# Side-chain changes in a nanobody against a YcgL domain protein

The starting design is a 124-residue nanobody with no settled position on its target, a YcgL domain-containing protein from Cellvibrionaceae. All structures and binding effects here are computed by a model rather than measured.

Target sequence: MSNTEKRLVDIYRCKKKEGMYLYINHGEAIEQLPQALQKVFVKAEKAMSLLLHPQRKLANADVHKVMQDLNDVGYYLQLPPKAEVNQQIENAKMPLSNP

Starting nanobody: QVQLQESGGGLVQPGGSLRLSCAASGFTDPTDWVSWVRQAPGEGREWVSGIFWILGATDYADSVKGRFTIARDNVKNTLYLLMDSLKSDDTAVYYCAKAKIVRSGSQNARFDSWGQGTQVTVSS

Predicted structure:
Amino acid sequence: MSNTEKRLVDIYRCKKKEGMYLYINHGEAIEQLPQALQKVFVKAEKAMSLLLHPQRKLANADVHKVMQDLNDVGYYLQLPPKAEVNQQIENAKMPLSNP
Amino acid sequence: QVQLQESGGGLVQPGGSLRLSCAASGFTDPTDWVSWVRQAPGEGREWVSGIFWILGATDYADSVKGRFTIARDNVKNTLYLLMDSLKSDDTAVYYCAKAKIVRSGSQNARFDSWGQGTQVTVSS
């Protein structure tokens, strides 16, 4: 990625999981993301816009990873700083029955 | 290198049910997208359903919505597909696959790891 590349991004706060944020390119909408991501960020509020460049320091993210993901898949997901994998039962984990 | 292995396929009558399993490695990237993809004889591969492993968020192809359910078990590192109300059109080899999902949709993911497949046959 070029050291002179600049990219304006919008950052949305996840209402369901504190400390989780979604970065997308400015001018793009959450409604253009895959439906599975839209469900996670339902009613999300835009927290801010930032101008990214390779030398920018982010408190809880690696700017190079952010810019790479934006190029590769069109979004970046930031996990909470205390990255403890939540092993509690979630709605997507079903009681399974034999067929 | 992720290894994926499916099981649970078989022969079933229309209207019947099956549960597919996929033994998988743990996933740590929030963009890790794990899916069921099927291929009918003489057809291309068709994405069926996927889940963001870390987030737990799911998506389904229109052809299976309301009949199929995707789930995962983080303790057993296993992906499941519960298939109800099976139709002859569901006959296919079902693959477990991993990718990162691209913005334009679940079927635009570039799957980089695949299982060997398990055959599901629905016949009257």

Residues are numbered sequentially along each chain, not by an antibody scheme. Each mutant is made from the best design so far, called the template, and compared with it.

## P30F

With P30F, the binder is predicted to end up binding worse. The change replaces a rigid proline in CDR1, the first binding loop, with a large aromatic residue. Neither version docks reliably, so contacts cannot explain the decline.

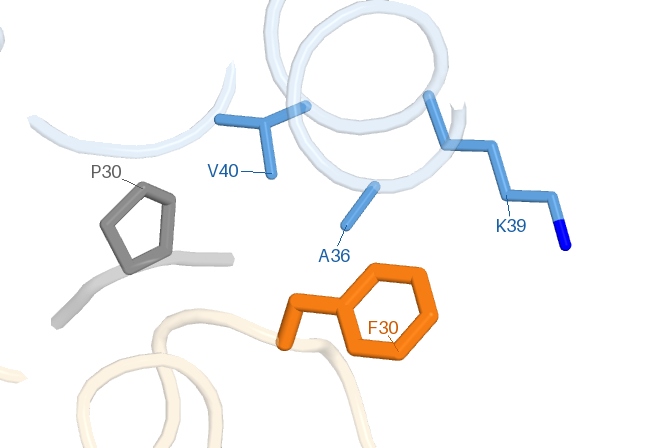
P30F, with the old binder laid onto the new pose, showing the old side chain in gray, the new one in orange and target A36, K39 and V40 in blue. Each close-up shows one of several predicted models, with close polar atoms joined by dashes; some don't hold up in repeat predictions, and the text doesn't count them.

## F52Y

The modelled interface for F52Y is likely worse than the template's. Tyrosine adds a hydroxyl to this CDR2 ring, but the binder's placement is uncertain both before and after, which leaves the cause open.

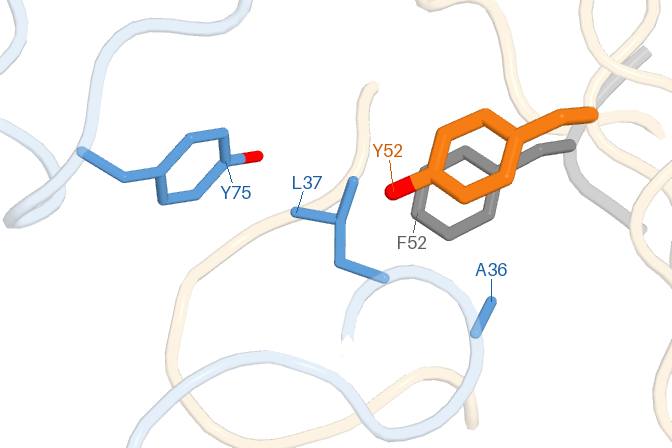
F52Y with target A36, L37 and Y75.

## R103G

In predicted affinity, R103G is a large improvement over the template. Once this long, charged CDR3 side chain is gone, the nanobody takes up a defined position, with its G103 just brushing target Q32, L33, P34 and V73. Glycine offers almost no contact itself, so it may work by letting the loop adopt a shape that fits. This mutant becomes the template.

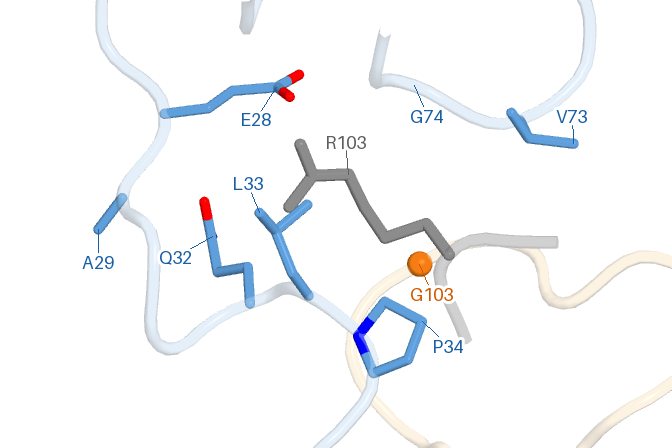
R103G with target residues including Q32, L33, P34 and V73.

## G103S

There is reason to expect that G103S makes binding much weaker. Glycine's light contact with the target gives way to a complex the model cannot place. Since even a small side chain does this, the position may depend on glycine's backbone freedom.

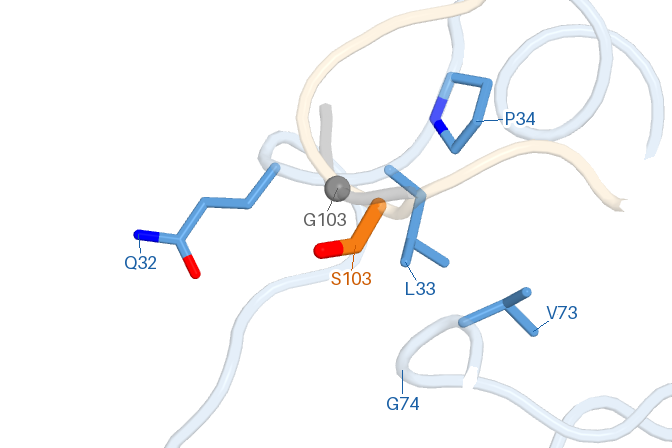
G103S with target Q32, L33, P34, V73 and G74.

## A57Y

Following A57Y, the nanobody is predicted to bind far more weakly. In the template, A57 of CDR2 rests against A36 on a target helix, whereas the mutant has no dependable placement. A close fit between two alanines plausibly leaves no room for a tyrosine ring.

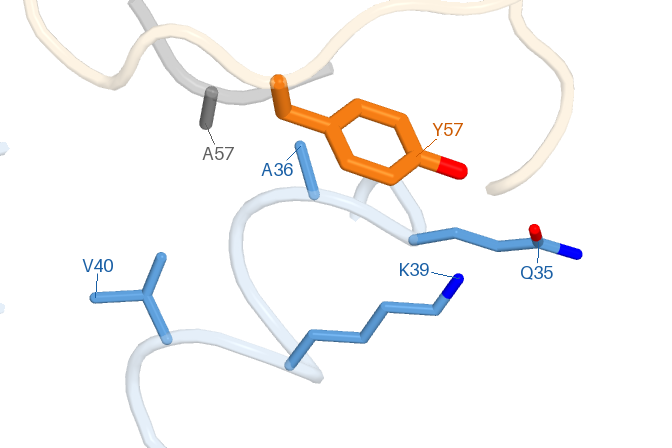
A57Y with target Q35, A36, K39 and V40.

## G103H

As for G103H, modelled binding ends up far worse. Histidine brings a polar ring to the spot where glycine skims target Q32 through P34, and as with serine, the defined docking disappears.

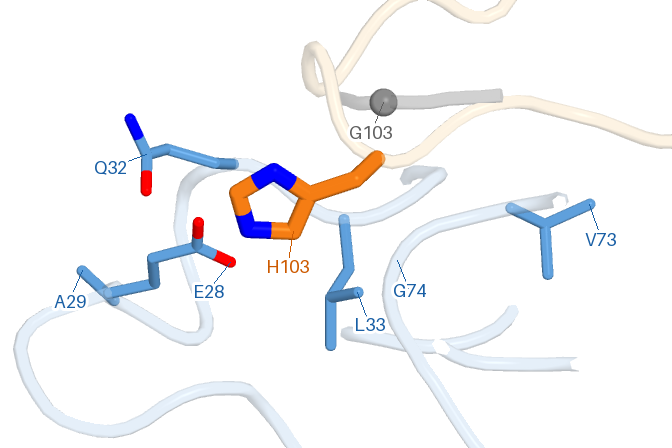
G103H with target residues including Q32, L33, V73 and G74.

## F52L

The computed interface for F52L is likely far worse than the template's. The binder's F52 lies against target P34, A36 and L37, a nonpolar patch where a loop runs into a helix. Leucine keeps the latter two contacts but loses the proline, and the binder shifts. Flat aromatic rings stack well on proline, which may be what leucine cannot replace.

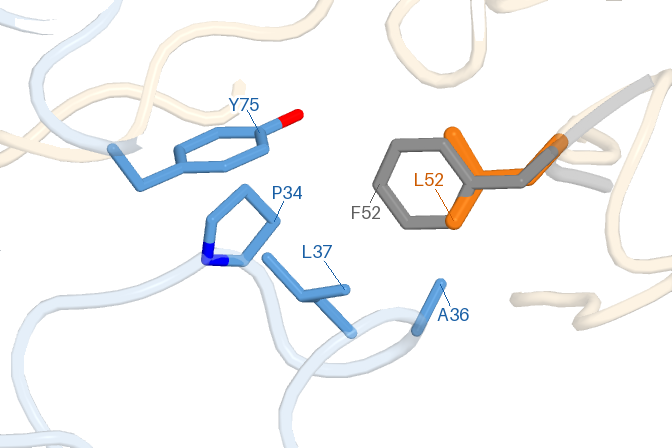
F52L with target P34, A36, L37 and Y75.

## G103V

Predicted affinity declines with G103V. Where glycine only grazes the surface, valine presses against target Q32, L33, G74 and Y75 and forms a backbone-to-backbone hydrogen bond with target V73. These added contacts do not explain the decline, though a less favorable loop shape could.

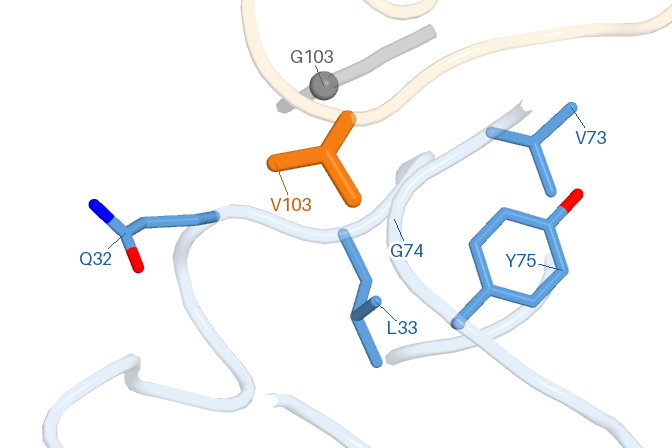
G103V with target Q32, L33, V73, G74 and Y75.

## S106Y

S106Y can be expected to make binding stronger. Serine at this CDR3 position has no lasting contact with the target. Tyrosine lies against target Q35 and hydrogen bonds to the backbone of Q35 and A36, so its longer reach seems to bring a polar group to the helix that serine misses. S106Y joins R103G in the template.

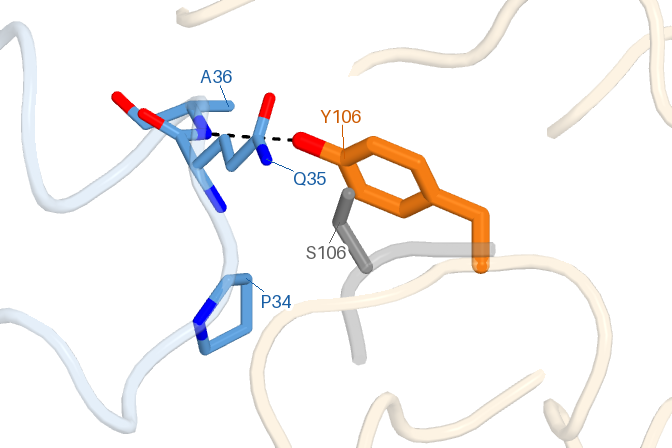
S106Y, with the old binder laid onto the new pose, beside target P34, Q35 and A36.

## G103W

Following G103W, predicted binding is much weaker. Tryptophan replaces glycine's glancing contacts with packing against target I24, E28, Q32, L33 and G74, plus a backbone hydrogen bond to V73. The binder moves, and its I101 and Y106 gain contacts too. However, its F52 leaves target P34 and its D59 loses a salt bridge to target K39, losses that may outweigh the gains.

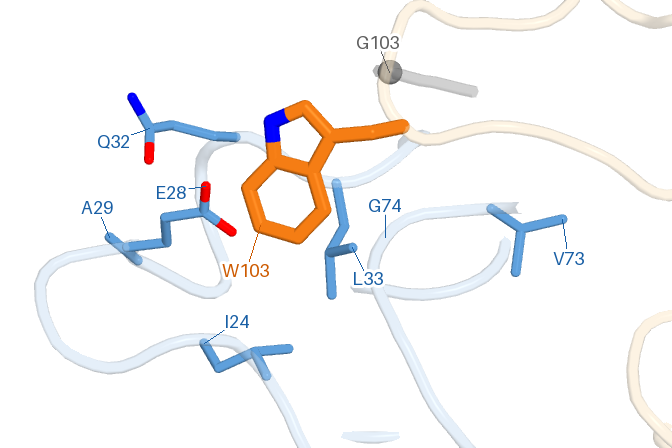
G103W with target residues including I24, E28, Q32, L33, V73 and G74.

## L55I

With L55I, the nanobody ends up binding better in the model. Both side chains at this CDR2 position touch target M20, but the mutant adds a backbone hydrogen bond with target K17. Over in CDR3, binder I101 gains another with target Y75. Isoleucine branches closer to the backbone than leucine, which may steady the loop while preserving the nonpolar contact. The template now carries R103G + S106Y + L55I.

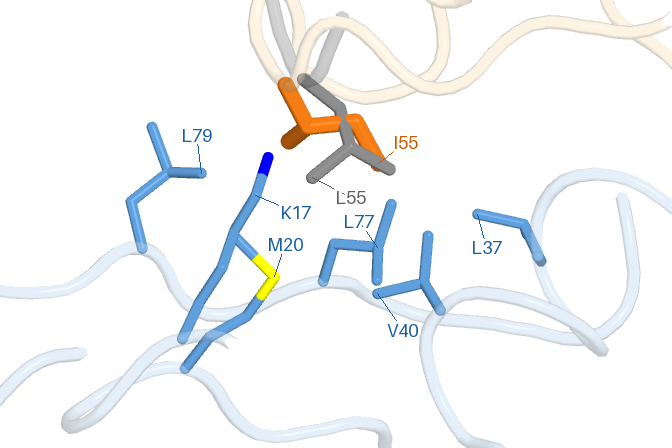
L55I with target K17, M20, L37, V40, L77 and L79.

## I55T

The predicted interface for I55T is likely much poorer than the template's. Threonine touches target L77 in place of K17 and M20. Binder Y106 picks up target P34, but CDR3 loses backbone hydrogen bonds from I101 to target Y75 and from S104 to target Q32 and Q35. Threonine branches as isoleucine does, so nonpolar bulk appears to matter as well.

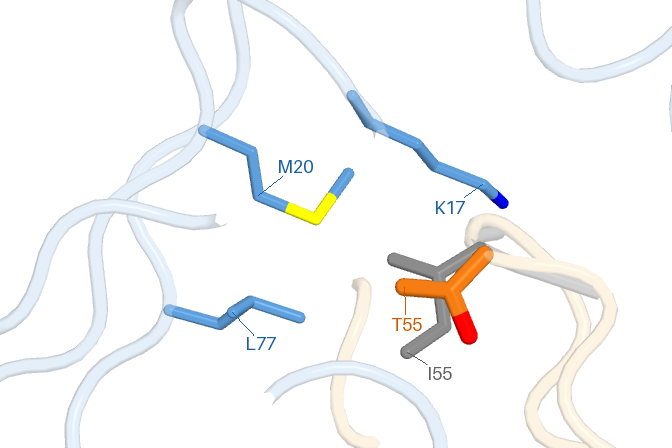
I55T, with the old binder laid onto the new pose, beside target K17, M20 and L77.

## F52V

Computed affinity falls steeply with F52V. Of the target patch that phenylalanine covers, valine reaches only A36, and faintly. The binder shifts and its S104 loses the backbone bond to target Q35, suggesting that valine is too short to hold this part of the interface.

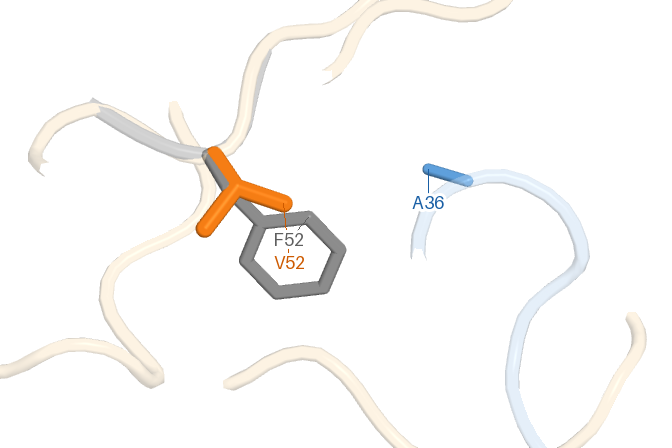
F52V, with the old binder laid onto the new pose, beside target A36.

## F52L on the updated template

There is reason to expect that F52L greatly weakens binding on this template too. Leucine retains only target L37 of phenylalanine's partners. In the shifted complex, binder T31 meets target V73 and binder I55 meets target L77, while CDR3 loses its backbone bonds to target Y75 and Q35. Nonpolar character alone seems insufficient here.

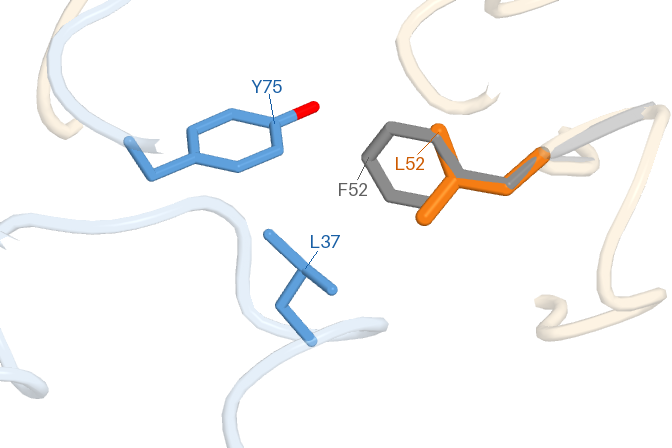
F52L, with the old binder laid onto the new pose, beside target L37 and Y75.

## I101A

After I101A, the nanobody is predicted to bind more weakly. Alanine keeps both the contact with target P34 and the backbone bond to target Y75, and framework residue L82 of the binder gains a contact with target M94. Binder S104, however, loses its bond to target Q35. The larger isoleucine may help support the neighboring stretch of CDR3.

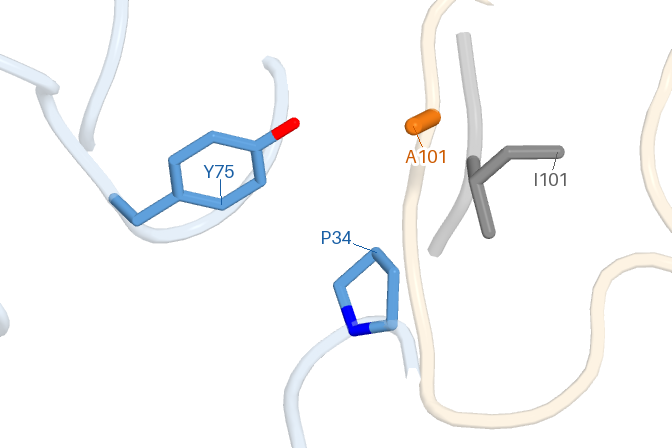
I101A, with the old binder laid onto the new pose, beside target P34 and Y75.

## I101T

As for I101T, predicted binding ends up far worse. Threonine hydrogen bonds to target Y75 but no longer sits against target P34, which binder Y106 now touches. The bond from binder S104 to target Q35 is lost again. Since the smaller alanine costs less, polarity beside the proline may be more damaging than lost size.

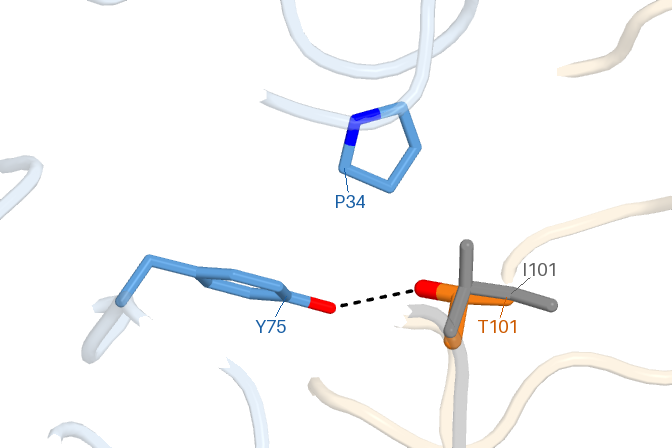
I101T, with the old binder laid onto the new pose, beside target P34 and Y75.

## D29M

The modelled interface for D29M is likely far worse than the template's. D29 in CDR1 forms a salt bridge with target K65, though it also lies near the like-charged target D69. Methionine finds no stable partner. The binder shifts, and although its Y106 gains target P34, CDR3 loses contacts with target Y75, V73 and Q35. The salt bridge appears to be worth more than the nearby repulsion costs.

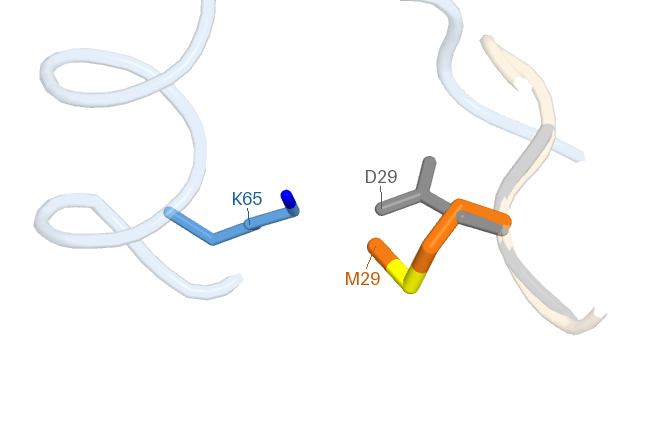
D29M, with the old binder laid onto the new pose, beside target K65.

## F52W

In predicted affinity, F52W is a large step down. Tryptophan covers the same target P34, A36 and L37 and adds a hydrogen bond to target Y75, while binder T31 and I55 gain contacts. Yet binder W33 comes off target A36, the salt bridge to target K39 breaks, and binder I101 loses its own bond to target Y75. The larger ring seems to fit at its neighbors' expense.

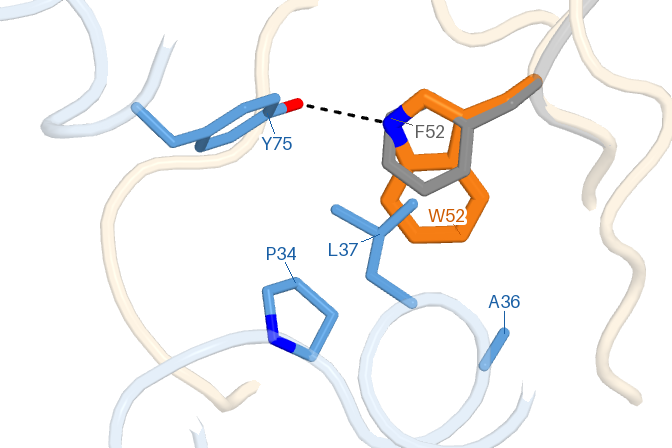
F52W with target P34, A36, L37 and Y75.

## G103Y

G103Y is expected to make binding weaker. Glycine skims target Q32, L33 and P34, whereas tyrosine grazes only P34. Next door, binder S104 loses its backbone bonds to target Q32 and Q35, which fits the idea that glycine lets this loop line up with the target.

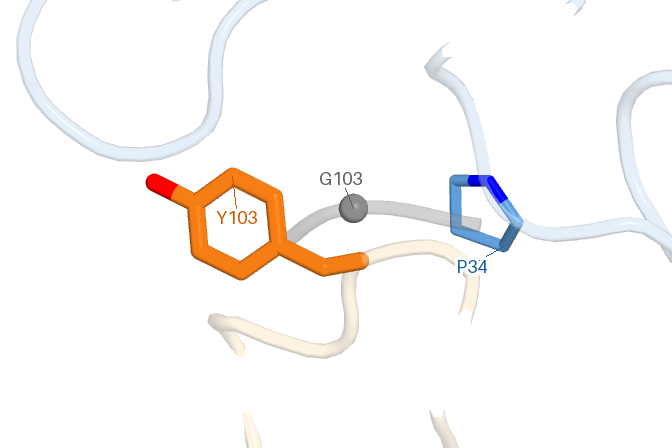
G103Y, with the old binder laid onto the new pose, beside target P34.

## What this target wants from a binder

The best design in the series is L55I + R103G + S106Y. It is predicted to bind far better than the start, with a confidently modelled interface.

Final nanobody: QVQLQESGGGLVQPGGSLRLSCAASGFTDPTDWVSWVRQAPGEGREWVSGIFWIIGATDYADSVKGRFTIARDNVKNTLYLLMDSLKSDDTAVYYCAKAKIVGSGYQNARFDSWGQGTQVTVSS

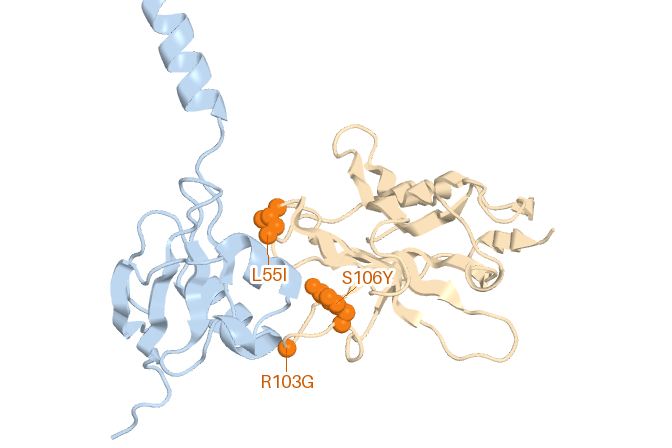
The whole final complex, with the target in pale blue, the binder in pale orange and the changes L55I, R103G and S106Y as orange spheres.

The predictions favor a binder that grips the target's Q32 to L37 stretch with both CDR2 and CDR3. In CDR2, that means phenylalanine at 52 over target P34, A36 and L37, a small alanine at 57, and a branched, nonpolar isoleucine at 55 against target M20. In CDR3, it means isoleucine at 101 beside target P34, glycine at 103 next to the backbone bonds of S104, and tyrosine at 106 to reach the target helix. Around this core, the binder's acidic D29 and D59 pair with target K65 and K39, and its P30 rests on target L77 and L79.

The predictions disfavor every side chain tried at binder position 103, both smaller and larger replacements at 52, threonine at 55 or 101, the bulky rings tried at 30 and 57, and loss of the charge at 29. They also argue against adding local contacts when those come at the cost of existing backbone hydrogen bonds and salt bridges.